# Substitutions in a minibinder against PhnG

The target is PhnG, a subunit of alpha-D-ribose 1-methylphosphonate 5-triphosphate synthase from Gammaproteobacteria.

Target sequence: MEQEKQTPRQRWMSVLARTDANALITHWDKLALDPQYQLVRAPELGLAQVRARMGGTGNAFNMGDVTITRAVVRLGSGELGYSYVTGRNKRHAELAAVVDAMMQTSAHDALQQALISPLAAEKAEQEQLRAREVATSKVDFFTMVRGEDE

Starting binder: MSEEERREIRAIREILEFRERVLRDMREALEIYEREKERIERMKERGEISSEEAAERLRSLRENAIEYLEFLIGVLEVVEELLKKHIERLKRQ

Predicted complex (target, then binder):
Amino acid sequence: MEQEKQTPRQRWMSVLARTDANALITHWDKLALDPQYQLVRAPELGLAQVRARMGGTGNAFNMGDVTITRAVVRLGSGELGYSYVTGRNKRHAELAAVVDAMMQTSAHDALQQALISPLAAEKAEQEQLRAREVATSKVDFFTMVRGEDE
Amino acid sequence: MSEEERREIRAIREILEFRERVLRDMREALEIYEREKERIERMKERGEISSEEAAERLRSLRENAIEYLEFLIGVLEVVEELLKKHIERLKRQ
């Protein structure tokens, strides 16, 4: 109801950005896809690092760690895919860009069902479990604060 | 200056550095858009694609670029929220 400020692409880009790199790669490998694409921009790390408190109960001296890896690809059919993923995993960034491009093709519905929706559900479950614990500080640049009416 | 104050100032500086990188990525997205536009136009001129196909690809390219820039604007809005949060913490020192 109140989340009308995100486009569908913003949503799947956010899912890809926030997911665990290994989860994305595992789900992707099961699809056994081999799309043709070129790197327009090879994966590049962008660093913004603020220390996080490990263990959840520590000193107020720790802050969250924000590291972003980016990539741009072009499919053989011409669609551009962009990634802006949390962490330092270059394969995560490259694959997220490939998926972003493929979500703009006739592969959209298959990838939504087989990849995007499962990853979103896994992340939502993970976040519910962590909400019951003392939270470590972690910056989530892809959570749309303005998309909530609170 | 307290240790808590130094931590907040350091966090603000790091967030500002990230903001600068997001702005650079926006400028690069525009450069990629321009290069891809020229690539499509050359394909049309060489007869590799029809005028109708070129127009469709150019329309899709523009929509793609706009959507990505809007996504990056969303990232900048989160950056602003983080800066406000750390500034508020600094005021409490």

All structures and binding effects here are computed predictions, untested by experiment.

## Step 1: V78G

What happens when Val78, in the binder's second helix, loses its side chain?

The variant scores above the starting design and becomes the incumbent. Val78 rests against the target's Phe141, whereas glycine only grazes Phe141 and Met144. Elsewhere, binder Arg24 loses its salt bridge to target Glu44. Removing bulk may give the target's loop room, but the contacts alone do not explain the gain.

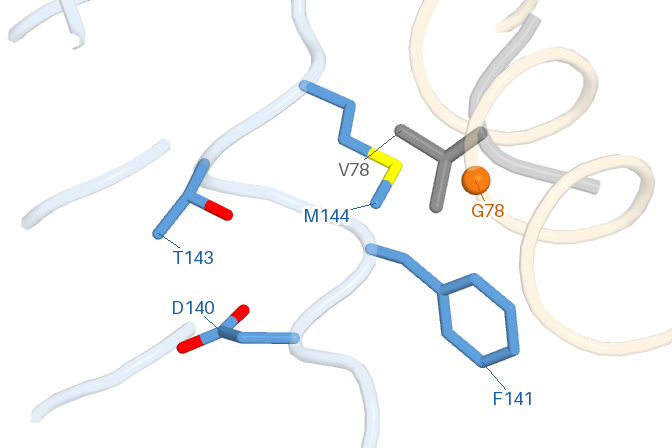
V78G near target Phe141 and Met144, with the old side chain gray, the new residue orange and the target's residues blue. Each close-up shows one of several predicted models, with close polar atoms joined by dashes; the text goes by what most predictions agree on, which may be fewer bonds.

## Step 2: E14N/E17R/E63R/E81R

How does the binder fare with four glutamates replaced, two in each helix?

Predicted affinity is higher, and all four substitutions carry forward. Asn14 settles against target Val50, which Glu14 only brushed, and Arg17 gains a light touch on target Leu47. Position 63 makes no lasting contact either way. Arg81 gives up the glutamate's packing on target Met144, and binder Asp25 stops packing on target Arg70. The shift toward positive charge may matter, but no single substitution can be credited.

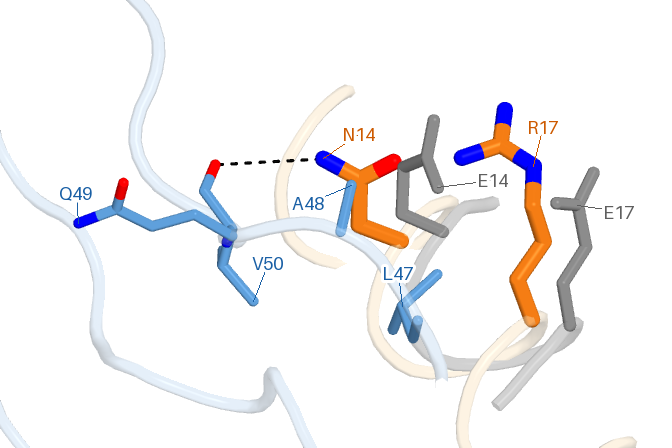
E14N and E17R beside target Leu47 through Val50.

## Step 3: I32L

Can leucine stand in for its isomer at position 32 of the first helix?

The substitution is predicted to be damaging, so Ile32 stays. Isoleucine lies against the target's Val40, Arg41 and Val72. Leucine keeps Val40 but trades the others for Leu80 and Tyr82, while binder Asp25 regains its packing on target Arg70. Since both side chains are hydrophobic, shape probably decides: isoleucine branches nearer the backbone and seems to fit these strands better.

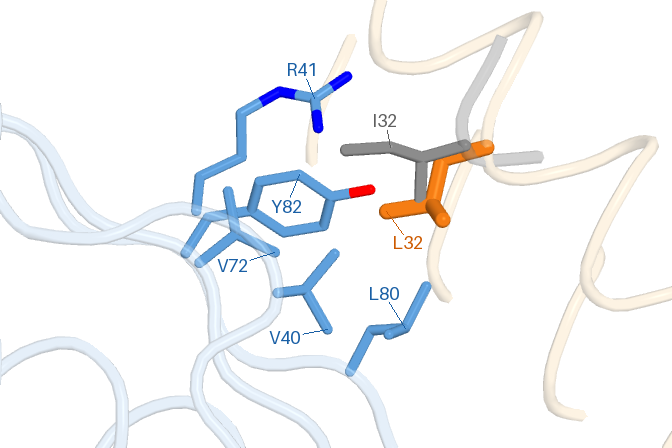
I32L among target Val40, Arg41, Val72, Leu80 and Tyr82.

## Step 4: A11I

What does a larger hydrophobic residue do early in the first helix?

It is predicted to be tolerated, and the incumbent stands. Ala11 skims the target's Val50 and Met63, while isoleucine finds no consistent partner, so the added bulk appears to go unused.

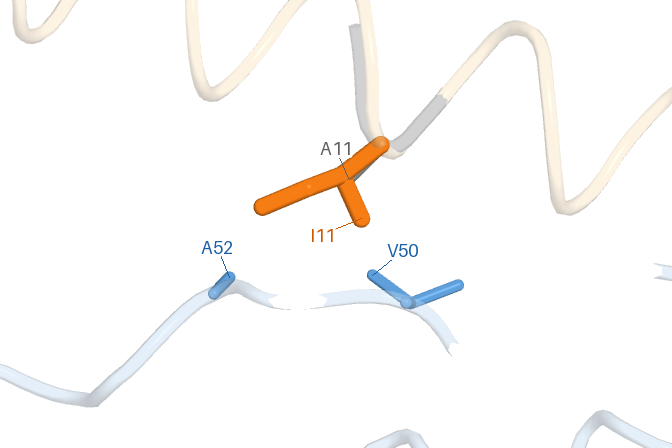
A11I near target Val50 and Ala52, with the old binder laid onto the new pose.

## Step 5: R21Q

Does the first helix need the charge of Arg21?

Glutamine scores level with the incumbent and is not adopted. Arginine forms a salt bridge with target Glu44, hydrogen-bonds to the Leu45 backbone and leans on Gly46. Glutamine lies against Gly46 and Leu47 instead, and the pose shifts. Binder Ile15 and Asp25 gain packing on target Phe141 and Arg70, respectively, while binder Glu28 loses its salt bridge to Arg70 and Ile32 leaves target Val40. Binder Arg35 also moves away from the like-charged target Arg41. These gains and losses plausibly cancel.

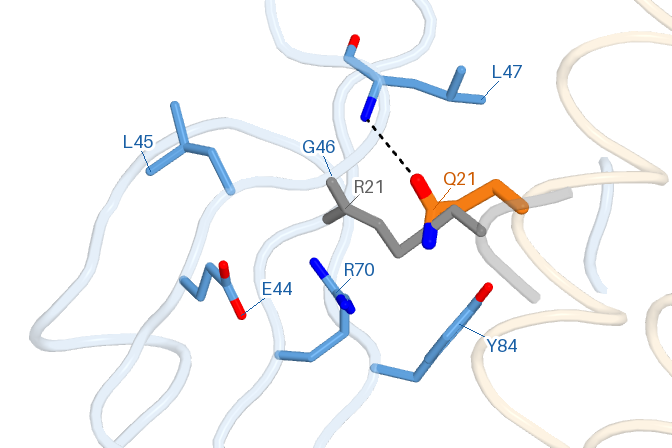
R21Q beside target Glu44 through Leu47, Arg70 and Tyr84.

## Step 6: R24K/Y68I/G74F/R81L

What follows from one substitution in the first helix and three in the second?

The variant scores far below the incumbent and is discarded. Arg24 pairs with target Glu44 in the incumbent; lysine loses that bridge yet stays near the positive target Arg70. Ile68 still meets target Met13 and Tyr82 and adds Arg9, but lacks tyrosine's broad ring. Positions 74 and 81 have no stable target contact before or after.

The pose also shifts, costing binder Val22 its packing on target Tyr84, Glu28 its packing on target Arg41, and Asn64 its backbone hydrogen bond to target Arg9. Disturbed seating may explain the drop, though the responsible substitution cannot be singled out.

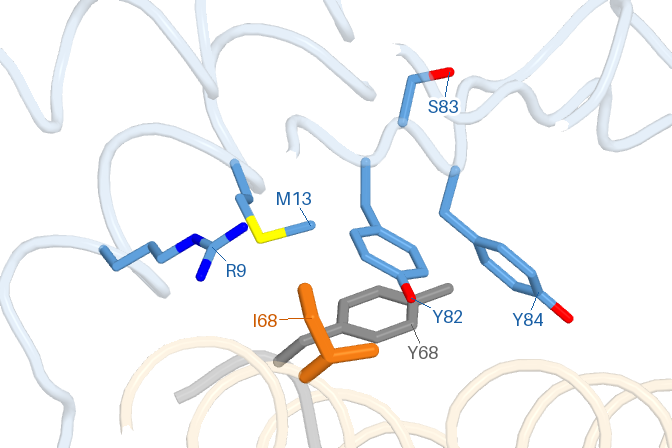
Y68I among target Arg9, Met13, Tyr82 and Tyr84.

## Step 7: R89H

How does histidine compare with Arg89, near the binder's C-terminus?

Predicted affinity is essentially unchanged, and arginine remains. Neither residue holds a contact with the target, which probably leaves little to gain or lose.

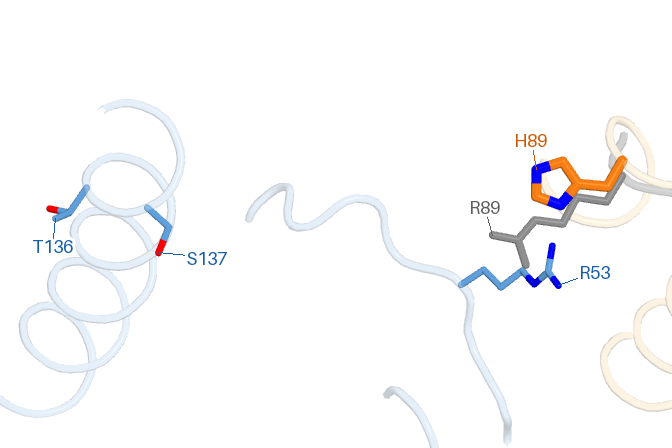
R89H with target Arg53, Thr136 and Ser137.

## Step 8: R17L

Should the first helix carry a charged or a hydrophobic residue at position 17?

The two score about equally, so Arg17 is retained. Each just reaches target Leu47. Leucine suits that neighbor chemically, but the contact seems too slight to matter, and this arginine's charge looks dispensable.

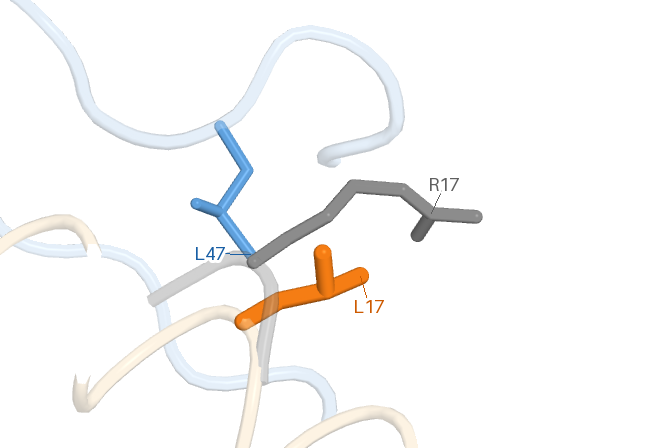
R17L next to target Leu47.

## Step 9: K85G

What is the effect of glycine in place of Lys85 in the second helix?

The substitution is predicted to be tolerated, without displacing the incumbent. Neither residue engages the target consistently. Glycine generally destabilizes helices, but no such cost is apparent here.

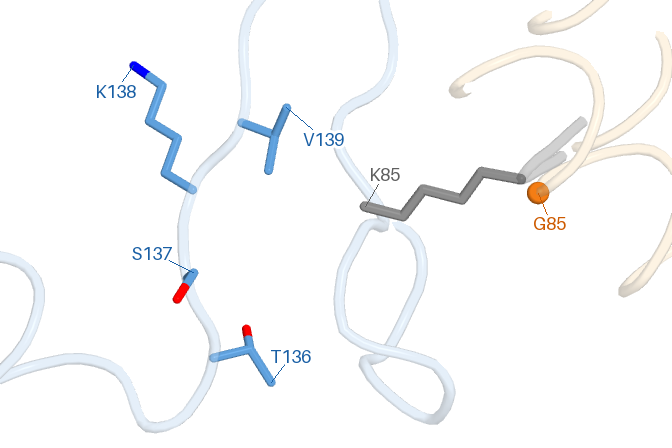
K85G near target Thr136 through Val139.

## Step 10: R35E

What does reversing the charge at position 35 of the first helix do?

The reversal is predicted to be advantageous, giving a new incumbent. Arg35 sits close to the target's Arg41, positive against positive, whereas Glu35 forms a salt bridge with it. Turning repulsion into attraction is the likely benefit, and it apparently outweighs losing the salt bridge from binder Asp25 to target Arg70 and the packing of Ile32 on target Val40.

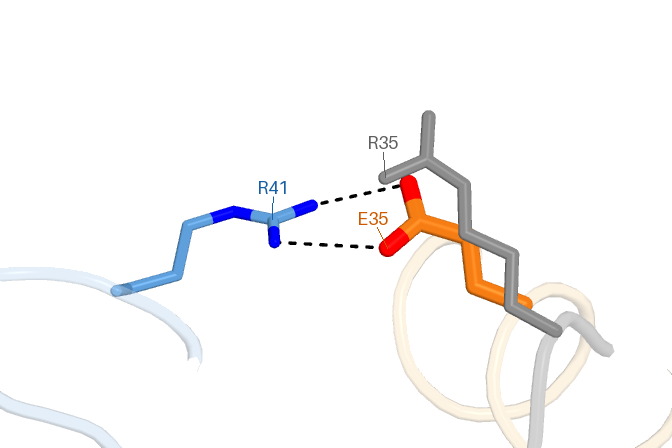
R35E beside target Arg41.

## Step 11: R21Q

How does glutamine at position 21 fare with Glu35 in place?

It scores on a par with the incumbent, which keeps Arg21. That arginine now hydrogen-bonds to the backbone of target Ile68 but lies near the like-charged Arg70. Glutamine drops both interactions and rests on target Gly46. Binder Asp25 recovers its packing and salt bridge with Arg70, while binder Arg24 loses its bridge to target Glu44, an apparently even exchange.

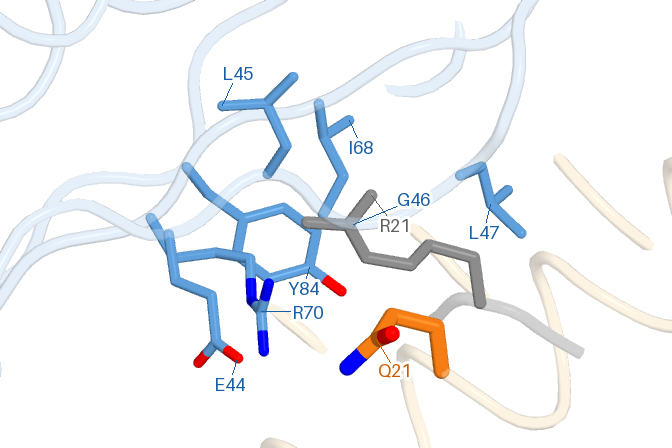
R21Q among target Glu44, Gly46, Ile68 and Arg70.

## Step 12: K85R

Does it matter which positive residue occupies position 85?

Predicted affinity stays about the same, and lysine is kept. Arginine, like lysine and glycine, finds no steady partner on the target, suggesting that this position contributes little.

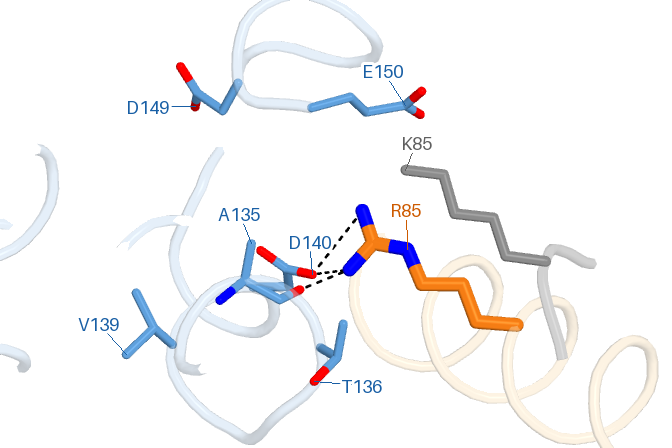
K85R near target Thr136, Val139, Asp140, Asp149 and Glu150.

## Step 13: R21V

Can position 21 take a small nonpolar side chain?

Valine is predicted to be tolerated but is not carried forward. It exchanges arginine's hydrogen bond to target Ile68, and its closeness to Arg70, for packing on Gly46 and Leu47. Binder Phe18 also reaches Leu47. Binder Asp25 gains a salt bridge to Arg70, while Glu28 loses its own and Arg24 parts from target Glu44. As with glutamine, the neighbors seem to rearrange at little net cost.

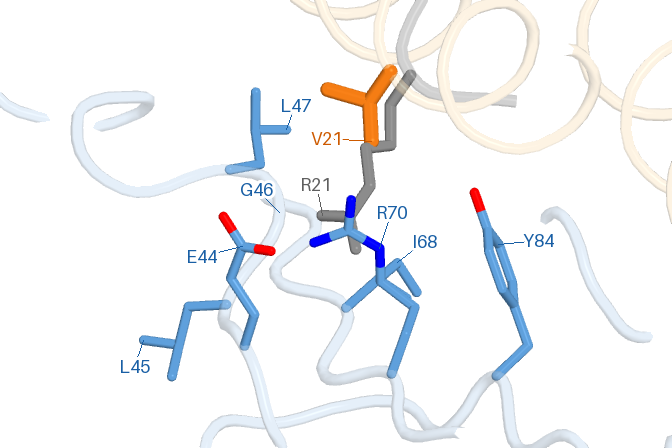
R21V among target Gly46, Leu47, Ile68 and Arg70.

## Step 14: R42E

What does a charge reversal do at position 42, late in the first helix?

The variant scores alongside the incumbent, so Arg42 stays. Neither side chain makes a regular target contact. Unlike Glu35, this glutamate has no target arginine to pair with, which probably explains the different result.

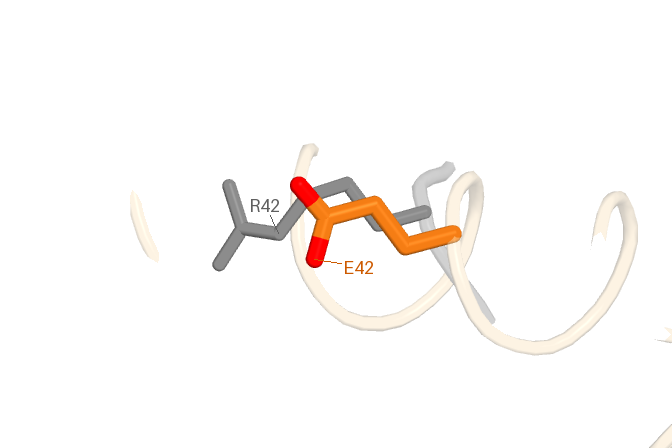
R42E, with no target residue close enough to be drawn.

## Step 15: I32R/R39E/F71E/R81G

How does the design respond to these substitutions, two in each helix?

Predicted affinity is far lower, and the set is rejected. The variant cannot be placed reliably on the target, so its contacts are unknown. In the incumbent, Ile32 lies against target Arg41 and Val72, and Phe71 against target Met13 and Tyr84. Arg39 rests on target Arg74 despite their like charges, and Arg81 grazes target Gly147. Putting charges at two hydrophobic contact positions is a plausible cause, but none of the substitutions is isolated, and R39E alone could behave differently.

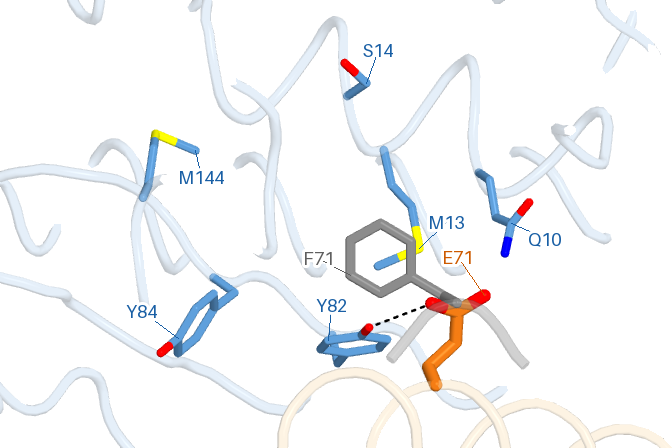
F71E with target Met13, Tyr82, Tyr84 and Met144.

## What PhnG wants from a binder

The best design comes from step 10 and carries E14N/E17R/E63R/V78G/E81R/R35E. It scores far above the starting binder, with a confidently predicted interface.

Final binder: MSEEERREIRAIRNILRFRERVLRDMREALEIYEEEKERIERMKERGEISSEEAAERLRSLRRNAIEYLEFLIGVLEGVERLLKKHIERLKRQ

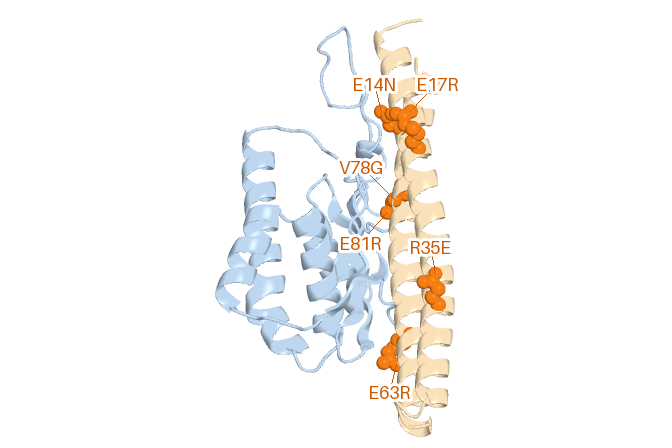
The final complex, with the target pale blue, the binder pale orange and side chains that differ from the start as orange spheres.

The predictions favor a hydrophobic and aromatic center. Binder Phe18, Val22, Phe71 and Leu72 surround target Tyr84, Tyr68 covers target Met13 and Tyr82, and Phe18 and Leu82 meet target Phe141. These positions are not varied singly, so their importance is inferred mainly from contacts. Direct comparisons favor isoleucine over leucine at position 32 and glycine over valine at 78.

Around that center, the models favor acidic residues facing the target's arginines: Glu28 and Glu35 at Arg41, Glu28 also at Arg70, Glu36 at Arg74 and Glu67 at Arg9. Binder Arg24 pairs with target Glu44. Hydrogen bonds run from binder Asp25 to target Tyr84, and from Asn64 to target Arg9, Gln104 and the Leu80 backbone.

Binder positions 11, 17, 21, 42, 85 and 89 accept the substitutions tried, with no predicted gain. The predictions argue against a positive charge at 35 and, less conclusively, against charging the hydrophobic positions 32 and 71 or making combined changes that unseat Val22, Glu28 and Asn64.